Shaping a minibinder for the tRNA-binding domain of phenylalanine–tRNA ligase

How does a small protein grip a surface where greasy side chains lie among arginines, glutamines and exposed backbone? Covering the nonpolar parts is favorable, but each polar group taken out of water needs a new partner. The target posing this problem is the tRNA-binding domain of the Thermus thermophilus phenylalanine–tRNA ligase beta subunit.

Target sequence: FPIPRGVVFARVLEAHPIPGTRLKRLVLDAGRTVEVVSGAENARKGIGVALALPGTELPGLGQKVGERVIQGVRSFGMALSPRELGVGEYGGGLLEFPEDALPPGTPLS

Starting minibinder, 86 residues: MYRVELLVFRNMVEILYRKIFNLTEDRRETYRDITIDVSLDDDGTLIVDINGEERARLPPPEKGKEVSEAVDIGDDLFVEARFRRR

Modelled complex:
């Protein structure tokens, strides 16, 4: 099952709850620093994640990943679950990697 | 001229409803049990009410630009408004 072009490895440097929501603002190292909004419970500092950069087409979802303002917080892309990446059925949290599994920004496609 | 795009989506990516219109008067859109009302205030700010409660304010964008915001409405659902000036 091919990983979409535009998905890269990123490290979660910081995870900040967004007040009044169940969402977090994540500060990621993806070869450069970017921020995304995530609703995943396991989103936390010290893990690696699969990051879909803006312009990435995810299987079966019918829209490109983009920049969005969510609950007043700008999100640059999307950190992915196995379901969203198309490599499994689990969608309840992010696909986790050891934070040193790859250099930040390494394409996963 | 102001253009508005309203979306309802699930899990941050799955579009369930989308409507685009030129905003010439107050507008109500309904999708299932979600009612979205949009209007302009005196400053040209787009006021977005969801199910009778104000949930977002989008300032008037610069010409040729867009301002947007997505609001978490529960059950993994979001309402997004995109506000563009021609």
């Amino acid at each position: 099952f091919p990983i979409p072009r535009g998905v890269v490895f990123a490290r979660v440097l910081e995870a900040h709850p967004i007040p009044g929501t169940r969402l977090k603002r994540l500060v990621l190292d993806a070869g450069r620093t970017v921020e995304v909004v995530s609703g995943a419970e396991n989103a936390r500092k010290g893990i690696g994640v699969a990051l879909a950069l803006p312009g990435t087409e995810l299987p079966g979802l019918g829209q490109k990943v983009g920049e969005r303002v969510i609950q007043g917080v700008r999100s640059f892309g999307m950190a992915l679950s196995p379901r969203e990446l198309g490599v499994g059925e689990y969608g309840g949290g992010l696909l986790e990697f050891p934070e040193d599994a790859l250099p930040p920004g390494t394409p996963l496609s | 001229m102001y253009r508005v795009e309203l979306l309802v989506f699930r899990n941050m990516v799955e579009i369930l409803y989308r409507k685009i219109f030129n905003l010439t008067e107050d507008r109500r859109e309904t999708y299932r049990d979600i009612t979205i009302d949009v209007s302009l205030d005196d400053d040209g700010t787009l006021i977005v009410d969801i199910n009778g409660e104000e949930r977002a304010r989008l300032p008037p964008p610069e010409k040729g630009k867009e301002v947007s915001e997505a609001v978490d409405i529960g059950d993994d659902l979001f309402v997004e408004a995109r506000f563009r000036r021609r």

All structures and outcomes here are computed predictions, plausible but unchecked by experiment. Each mutant is made from, and compared with, the working design, meaning the best one so far. Residues belong to the binder unless marked as the target's.

1. Is the F9→W/D72→Q mutant predicted to bind more strongly? F9 rests on target R68, while D72 touches target Q71 and hydrogen-bonds to it through the backbone. No, it appears comparable, and the starting design stays. W9 adds target Q63, and Q72 reaches target L23 while keeping the backbone bond. Nonpolar contacts lost by M12 and V13 may offset these gains.

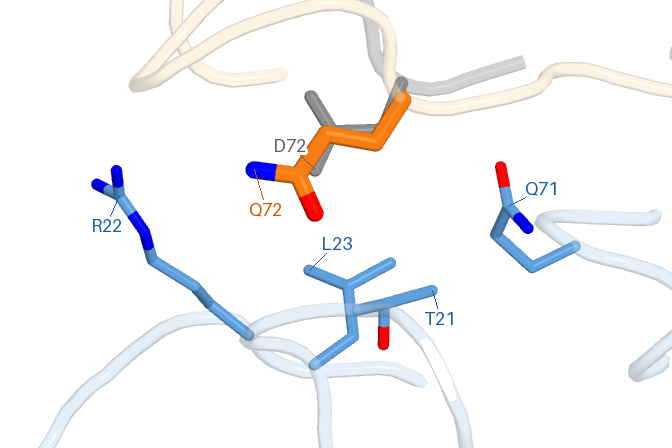
D72→Q is shown with the old side chain gray, the new one orange, and target T21, R22, L23 and Q71 blue. The close-ups each come from a single predicted structure, whose polar contacts are dashed; the discussion ignores those that don't recur across predictions.

2. What does E69→N/F83→M do to the strength of the complex? E69 touches target V69 and hydrogen-bonds to the backbone of target G72; F83 has no lasting contact. The pair is predicted to strengthen it and enters the working design. N69 bonds to the backbone of both target Q71 and G72. Since M83 stays off the interface, the short amide is the likelier cause, though neither change is tested alone.

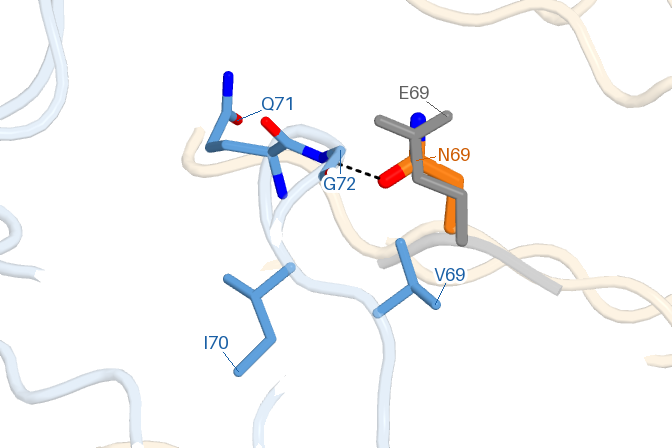
E69→N is shown with target V69, I70, Q71 and G72.

3. Does N69→F/A70→H leave binding unchanged? N69 holds those backbone bonds, and A70 pairs backbone to backbone with target V69 and Q71 while touching target I70. No, predicted binding falls sharply. No reliable bound arrangement emerges, perhaps because two bulky rings disrupt the close pairing of strands.

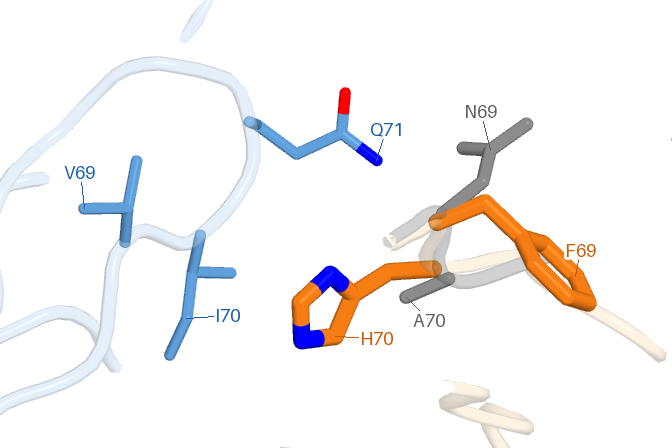
N69→F/A70→H is shown with target V69, I70 and Q71.

4. What happens to binding with M12→Y/V13→K/T45→N? M12 touches target V37 and I70, V13 touches target L61 and M78, and their backbones bond to target R68 and Q63 respectively. T45 has no steady partner. Predicted binding is roughly unchanged, so nothing is kept. Y12 bonds to the backbone of target V37 and covers target R68, I70 and M78, possibly compensating for K13, which retains only target L61.

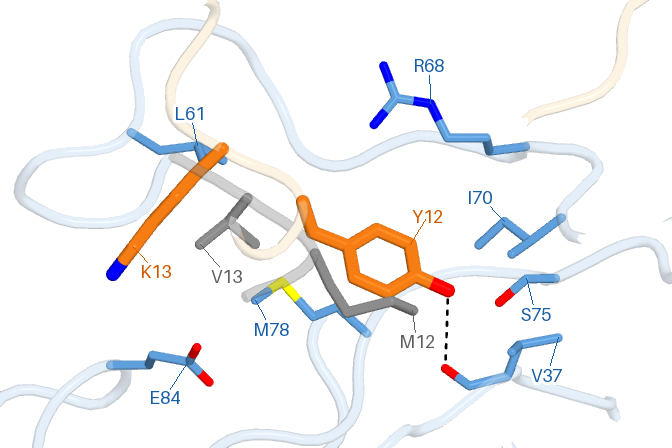
M12→Y/V13→K is shown with target V37, L61, R68, I70 and M78.

5. Is V13→Y/D72→L predicted to bind more strongly? V13 lies against target L61 and M78, and D72 against target Q71. Yes, it appears to, and it becomes the working design. Y13 keeps valine's partners and also leans on target Q63, while L72 reaches target L23 and preserves the backbone bond to target Q71. Burying more nonpolar surface probably helps, through either change or both.

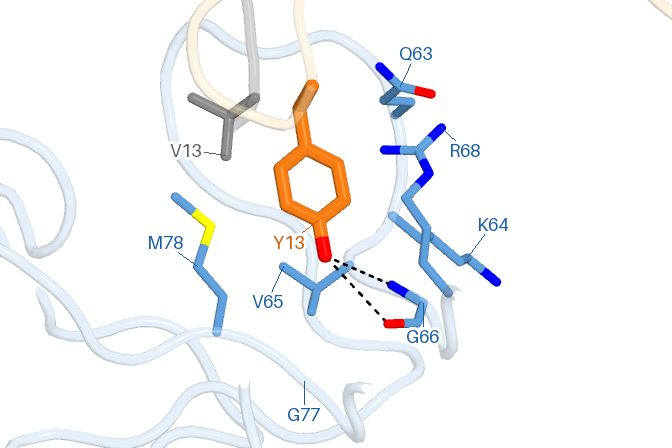
V13→Y is shown with target Q63, R68 and M78.

6. What does Y13→K/L72→D do to the complex? Y13 covers target L61, Q63 and M78, and L72 meets target L23. The changes greatly weaken it in the model. K13 only grazes target L61 and Q63, D72 sits against target T21 and Q71, and M12 loses target R68 and I70. A new salt bridge from D76 to target R22 seems unable to repay the lost packing.

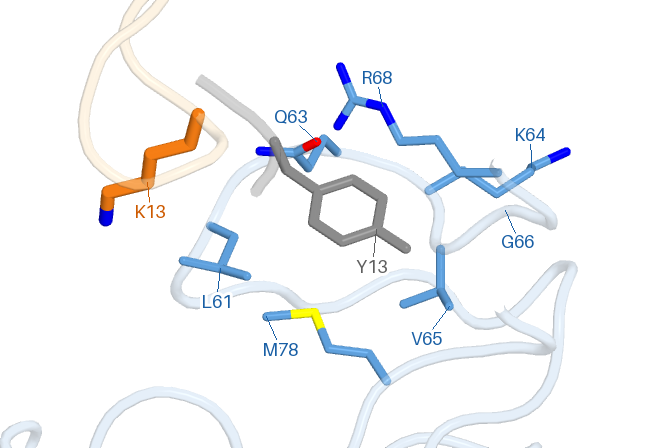
Y13→K is shown with target L61, Q63 and M78.

7. Does N69→Y/F78→V leave binding as it is? N69 bonds to the backbone of target Q71 and G72, and F78 presses on target L23 and I70. No, predicted binding drops steeply, and the binder cannot be placed with confidence. Losing the amide's bonds, shrinking a hydrophobic contact, or both could be responsible.

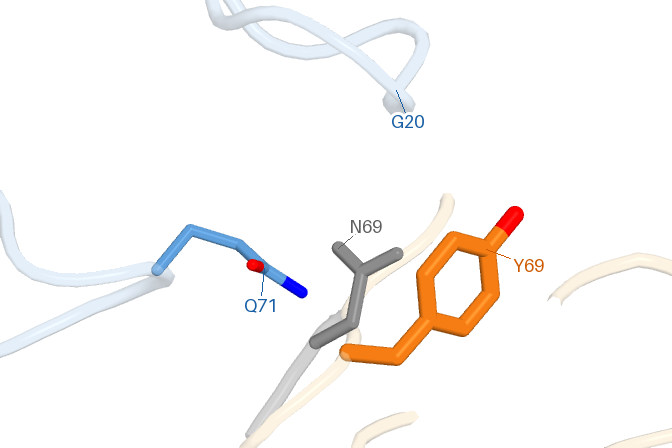
N69→Y is shown with target G20 and Q71.

8. What happens if we go with N69→L/F78→Y? Besides its hydrogen bonds, N69 touches target V69, and F78 covers target L23 and I70. Binding is predicted to weaken. Y78 keeps both of the ring's partners, whereas L69 touches target V69 without the bonds. That points tentatively to position 69, although the added hydroxyl at 78 may also cost something.

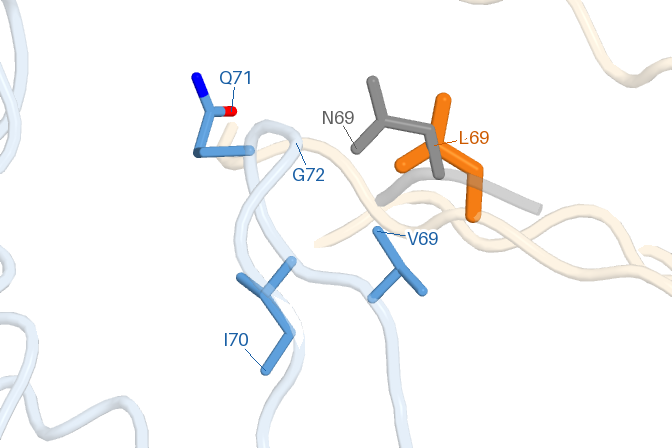
N69→L is shown with target V69, I70, Q71 and G72.

9. Is I15→P/L72→K predicted to tighten binding? I15 just brushes target Q63, while L72 touches target L23 and bonds through its backbone to target Q71. No, this mutant appears to bind far more weakly, with no dependable docking. Proline may distort the binder's second strand, and lysine brings positive charge near target R22.

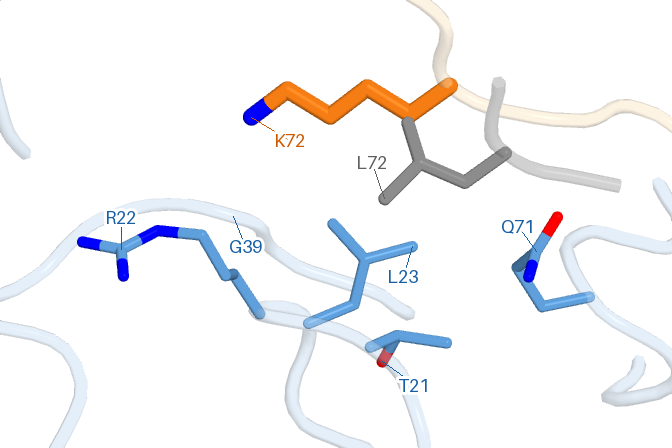
L72→K is shown with target T21, R22, L23 and Q71.

10. What does Y13→K/D76→Y/R86→L do to the strength of the complex? Y13 covers target L61, Q63 and M78, D76 grazes target R22, and R86 has no lasting contact. The changes are predicted to weaken it. K13 keeps target L61 and the backbone bond to target Q63, and forms a salt bridge with target E84; Y76 rests on target R22. These apparently do not replace the broad packing of Y13.

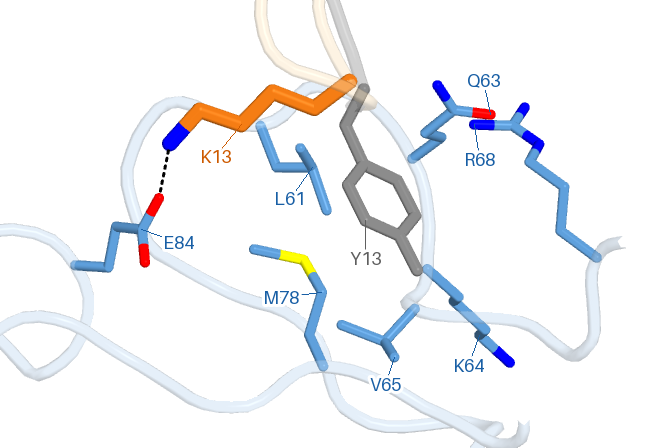
Y13→K is shown with target L61, Q63, M78 and E84.

11. Does F9→S/Y13→L/N69→R leave binding unchanged? F9 touches target R68, Y13 covers target L61, Q63 and M78, and N69 bonds to target Q71 and G72. No, predicted binding rises slightly, making this the working design. The binder shifts: S9 has no steady partner, L13 meets target G39, and R69 lies on target V69. Elsewhere, N11 gains target R22, M12 gains target L23, and R18 bonds to the backbone of target G62. The small gain may reflect the new seating as a whole.

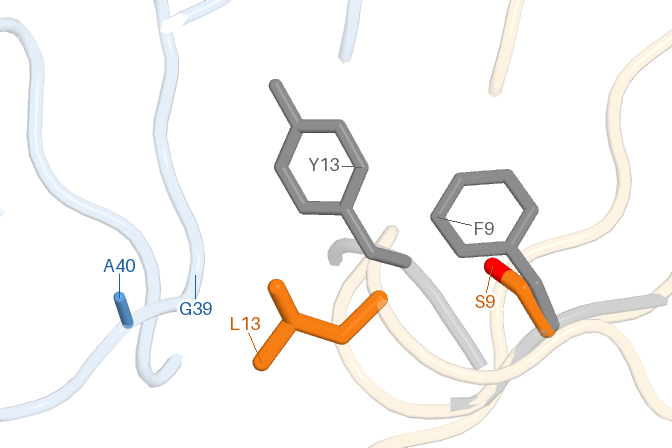
F9→S/Y13→L is shown with target G39 and A40.

12. What happens to binding with N11→D/R69→E/L72→D? The old residues touch target R22, V69 and Q71 respectively. Binding is expected to become much weaker, and no trustworthy complex forms. The site's arginines might seem to invite acids, but taking carboxylates out of water may cost more than the attraction returns.

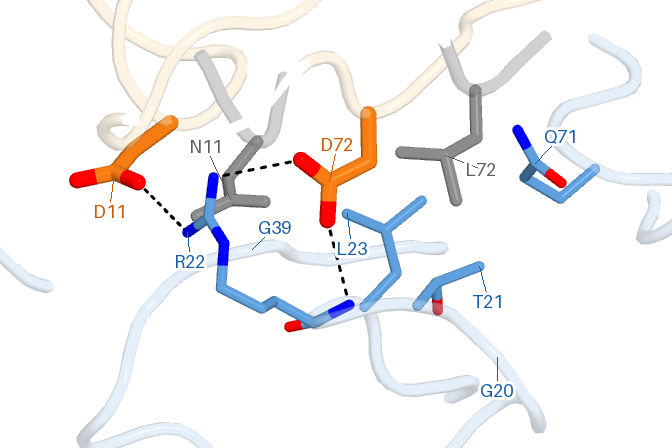
N11→D/L72→D is shown with target T21, R22, L23 and Q71.

13. Is L13→K/L72→D predicted to bind more strongly? L13 touches target G39, and L72 target Q71. No, it appears far weaker, and its placement is uncertain. As in mutant 6, two largely nonpolar side chains become charged, which probably makes them harder to bury.

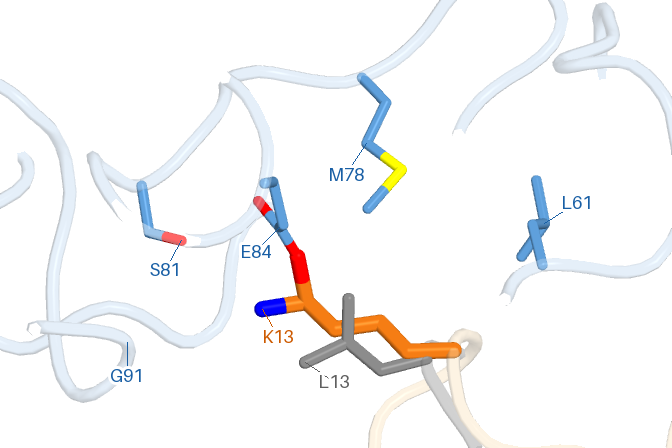
L13→K is shown with target L61, M78 and E84.

14. What does R69→E/L72→D do to the complex? R69 and L72 lie against target V69 and Q71. The pair severely weakens the modelled complex, leaving no credible arrangement, so N11→D is not needed for a loss like that of mutant 12. The starting design docks with both these acids, which suggests that their cost depends on the rest of the interface.

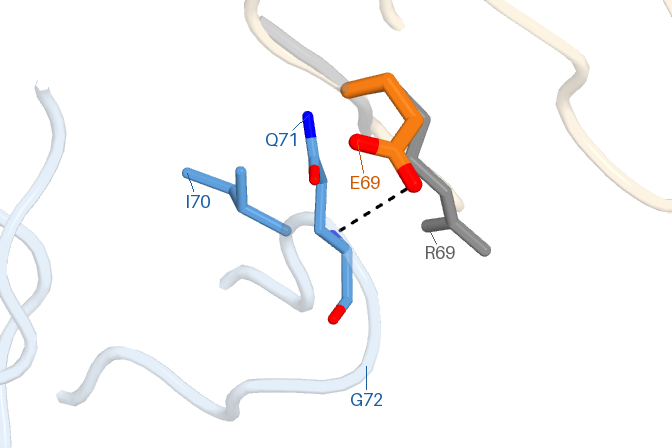
R69→E is shown with target I70, Q71 and G72.

15. Does L13→N/F78→L leave binding unchanged? L13 meets target G39, and F78 spans target T21, L23, I70 and Q71. Yes, predicted binding is about the same, and the working design stays. The binder shifts, and L78 only skims target R68 and I70. N13 touches target L61 and M78 and hydrogen-bonds to target R68, while L72 regains target L23, which may make up for the missing ring.

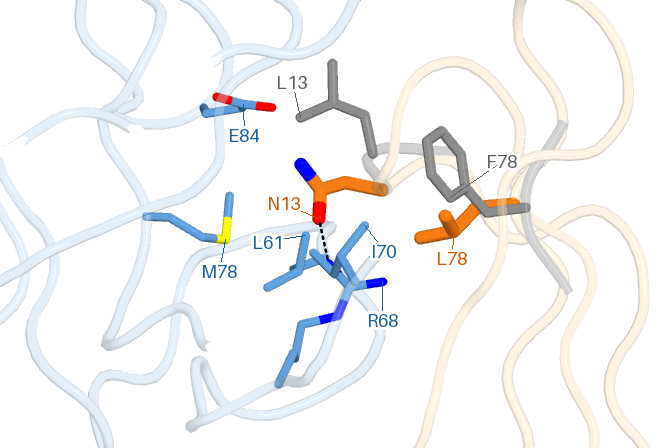
L13→N/F78→L is shown with target L61, R68, I70 and M78.

16. What happens if we choose I15→K/A70→Y? I15 hardly reaches target Q63, whereas A70 pairs with the backbone of target V69 and Q71. Predicted binding gets much weaker, with no convincing placement. Together with mutant 3, this suggests little room for a ring at 70, though both mutants carry a second change.

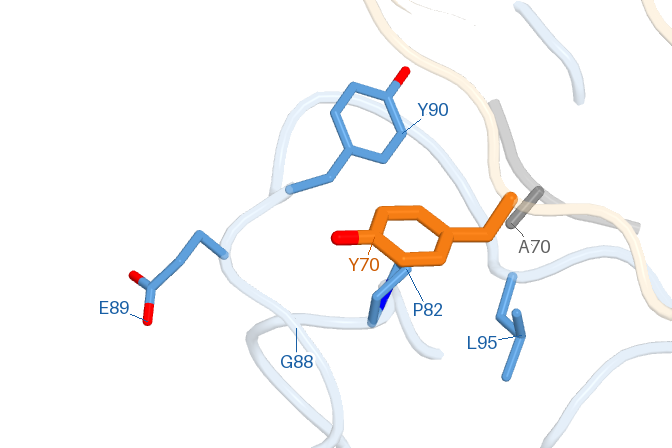
A70→Y is shown with target P82, E89, Y90 and L95.

17. Is N11→W/R69→Q predicted to hold the target more tightly? N11 touches target R22, and R69 target V69. No, it appears to bind much more weakly. W11 covers target R22 and G39, and Q69 bonds to the backbone of target G72. The binder moves, parting M12, L13 and R18 from target L23, G39 and G62 respectively, so the large indole may be displacing its neighbors.

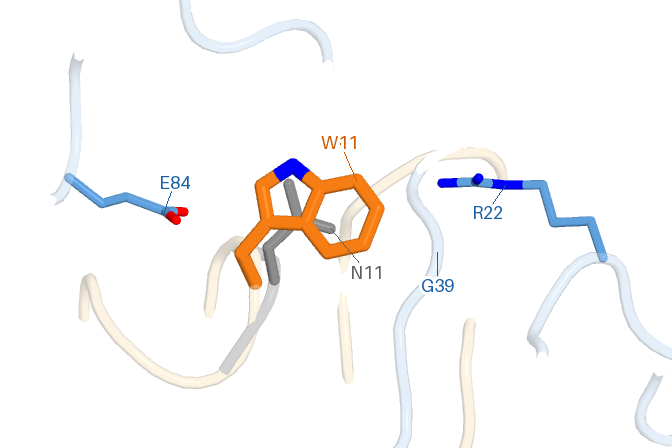
N11→W is shown with target R22, G39 and E84.

18. What does L13→K/R69→N/L72→D do to the strength of the complex? The old residues rest on target G39, V69 and Q71 respectively. The changes are predicted to weaken it greatly. K13 and D72 form salt bridges with target E84 and R22, and N69 bonds to the backbone of target G72. However, N11, M12 and R18 lose the contacts gained in mutant 11, and the ion pairs probably return too little to cover that loss.

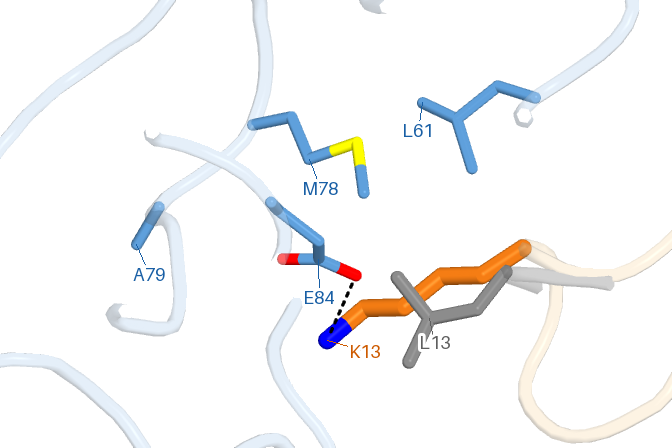
L13→K is shown with target L61, M78, A79 and E84.

19. Does P59→E/L72→P leave binding as it is? P59 has no steady contact, while L72 touches target Q71 and bonds to it through the backbone. No, predicted binding falls a long way, and no reliable complex emerges. Proline lacks a backbone NH and fits strands poorly, making position 72 the likelier cause.

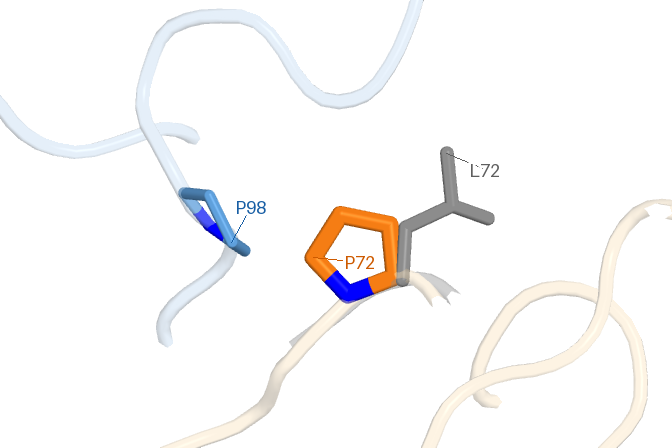
L72→P is shown with target P98.

The best design overall is mutant 11, which differs from the start by F9→S/V13→L/E69→R/D72→L/F83→M. It is predicted to bind far better than the starting design, with moderate confidence in the modelled interface.

Final sequence: MYRVELLVSRNMLEILYRKIFNLTEDRRETYRDITIDVSLDDDGTLIVDINGEERARLPPPEKGKEVSRAVLIGDDLFVEARMRRR

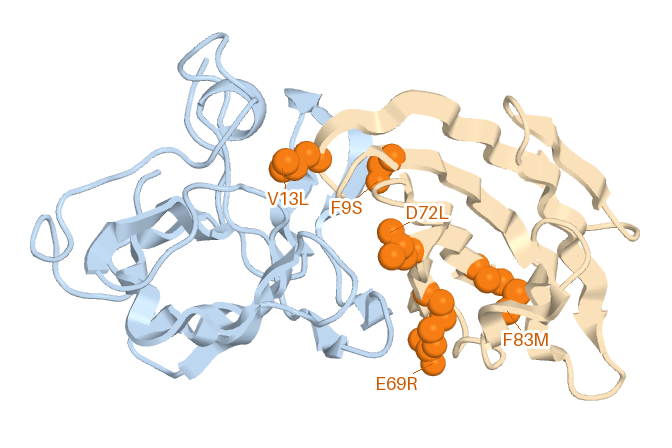
The whole final complex is shown with the target pale blue, the binder pale orange, and side chains that differ from the start as orange spheres.

What, then, does this target want from a binder? The predictions favor a paired strand with nonpolar packing around it. The backbones of S68 and A70 bond to target V69, and those of A70 and L72 to target Q71. Along this strand they favor a small residue at 70, leucine at 72, and either hydrogen-bonding asparagine or, in the shifted arrangement, arginine at 69.

Beside the strand, the favored design covers target L23 and I70 with hydrophobic M12 and F78, although tyrosine at 12 and leucine at 78 are tolerated alongside other changes. Position 13 does best uncharged, with tyrosine, leucine or asparagine depending on how the binder sits. Polar contacts complete the interface: N11 with target R22, R18 with target G62, R82 with target Q63, and E80 in a salt bridge with target R68.

The predictions disfavor mutants with rings at 11, 69 or 70, proline in the contacting strands, or charge in place of L72, as well as most with lysine at 13. Because these changes all come in combinations, individual blame remains an inference. Across them, the predictions favor keeping backbone pairing and packing over trading either for a new salt bridge.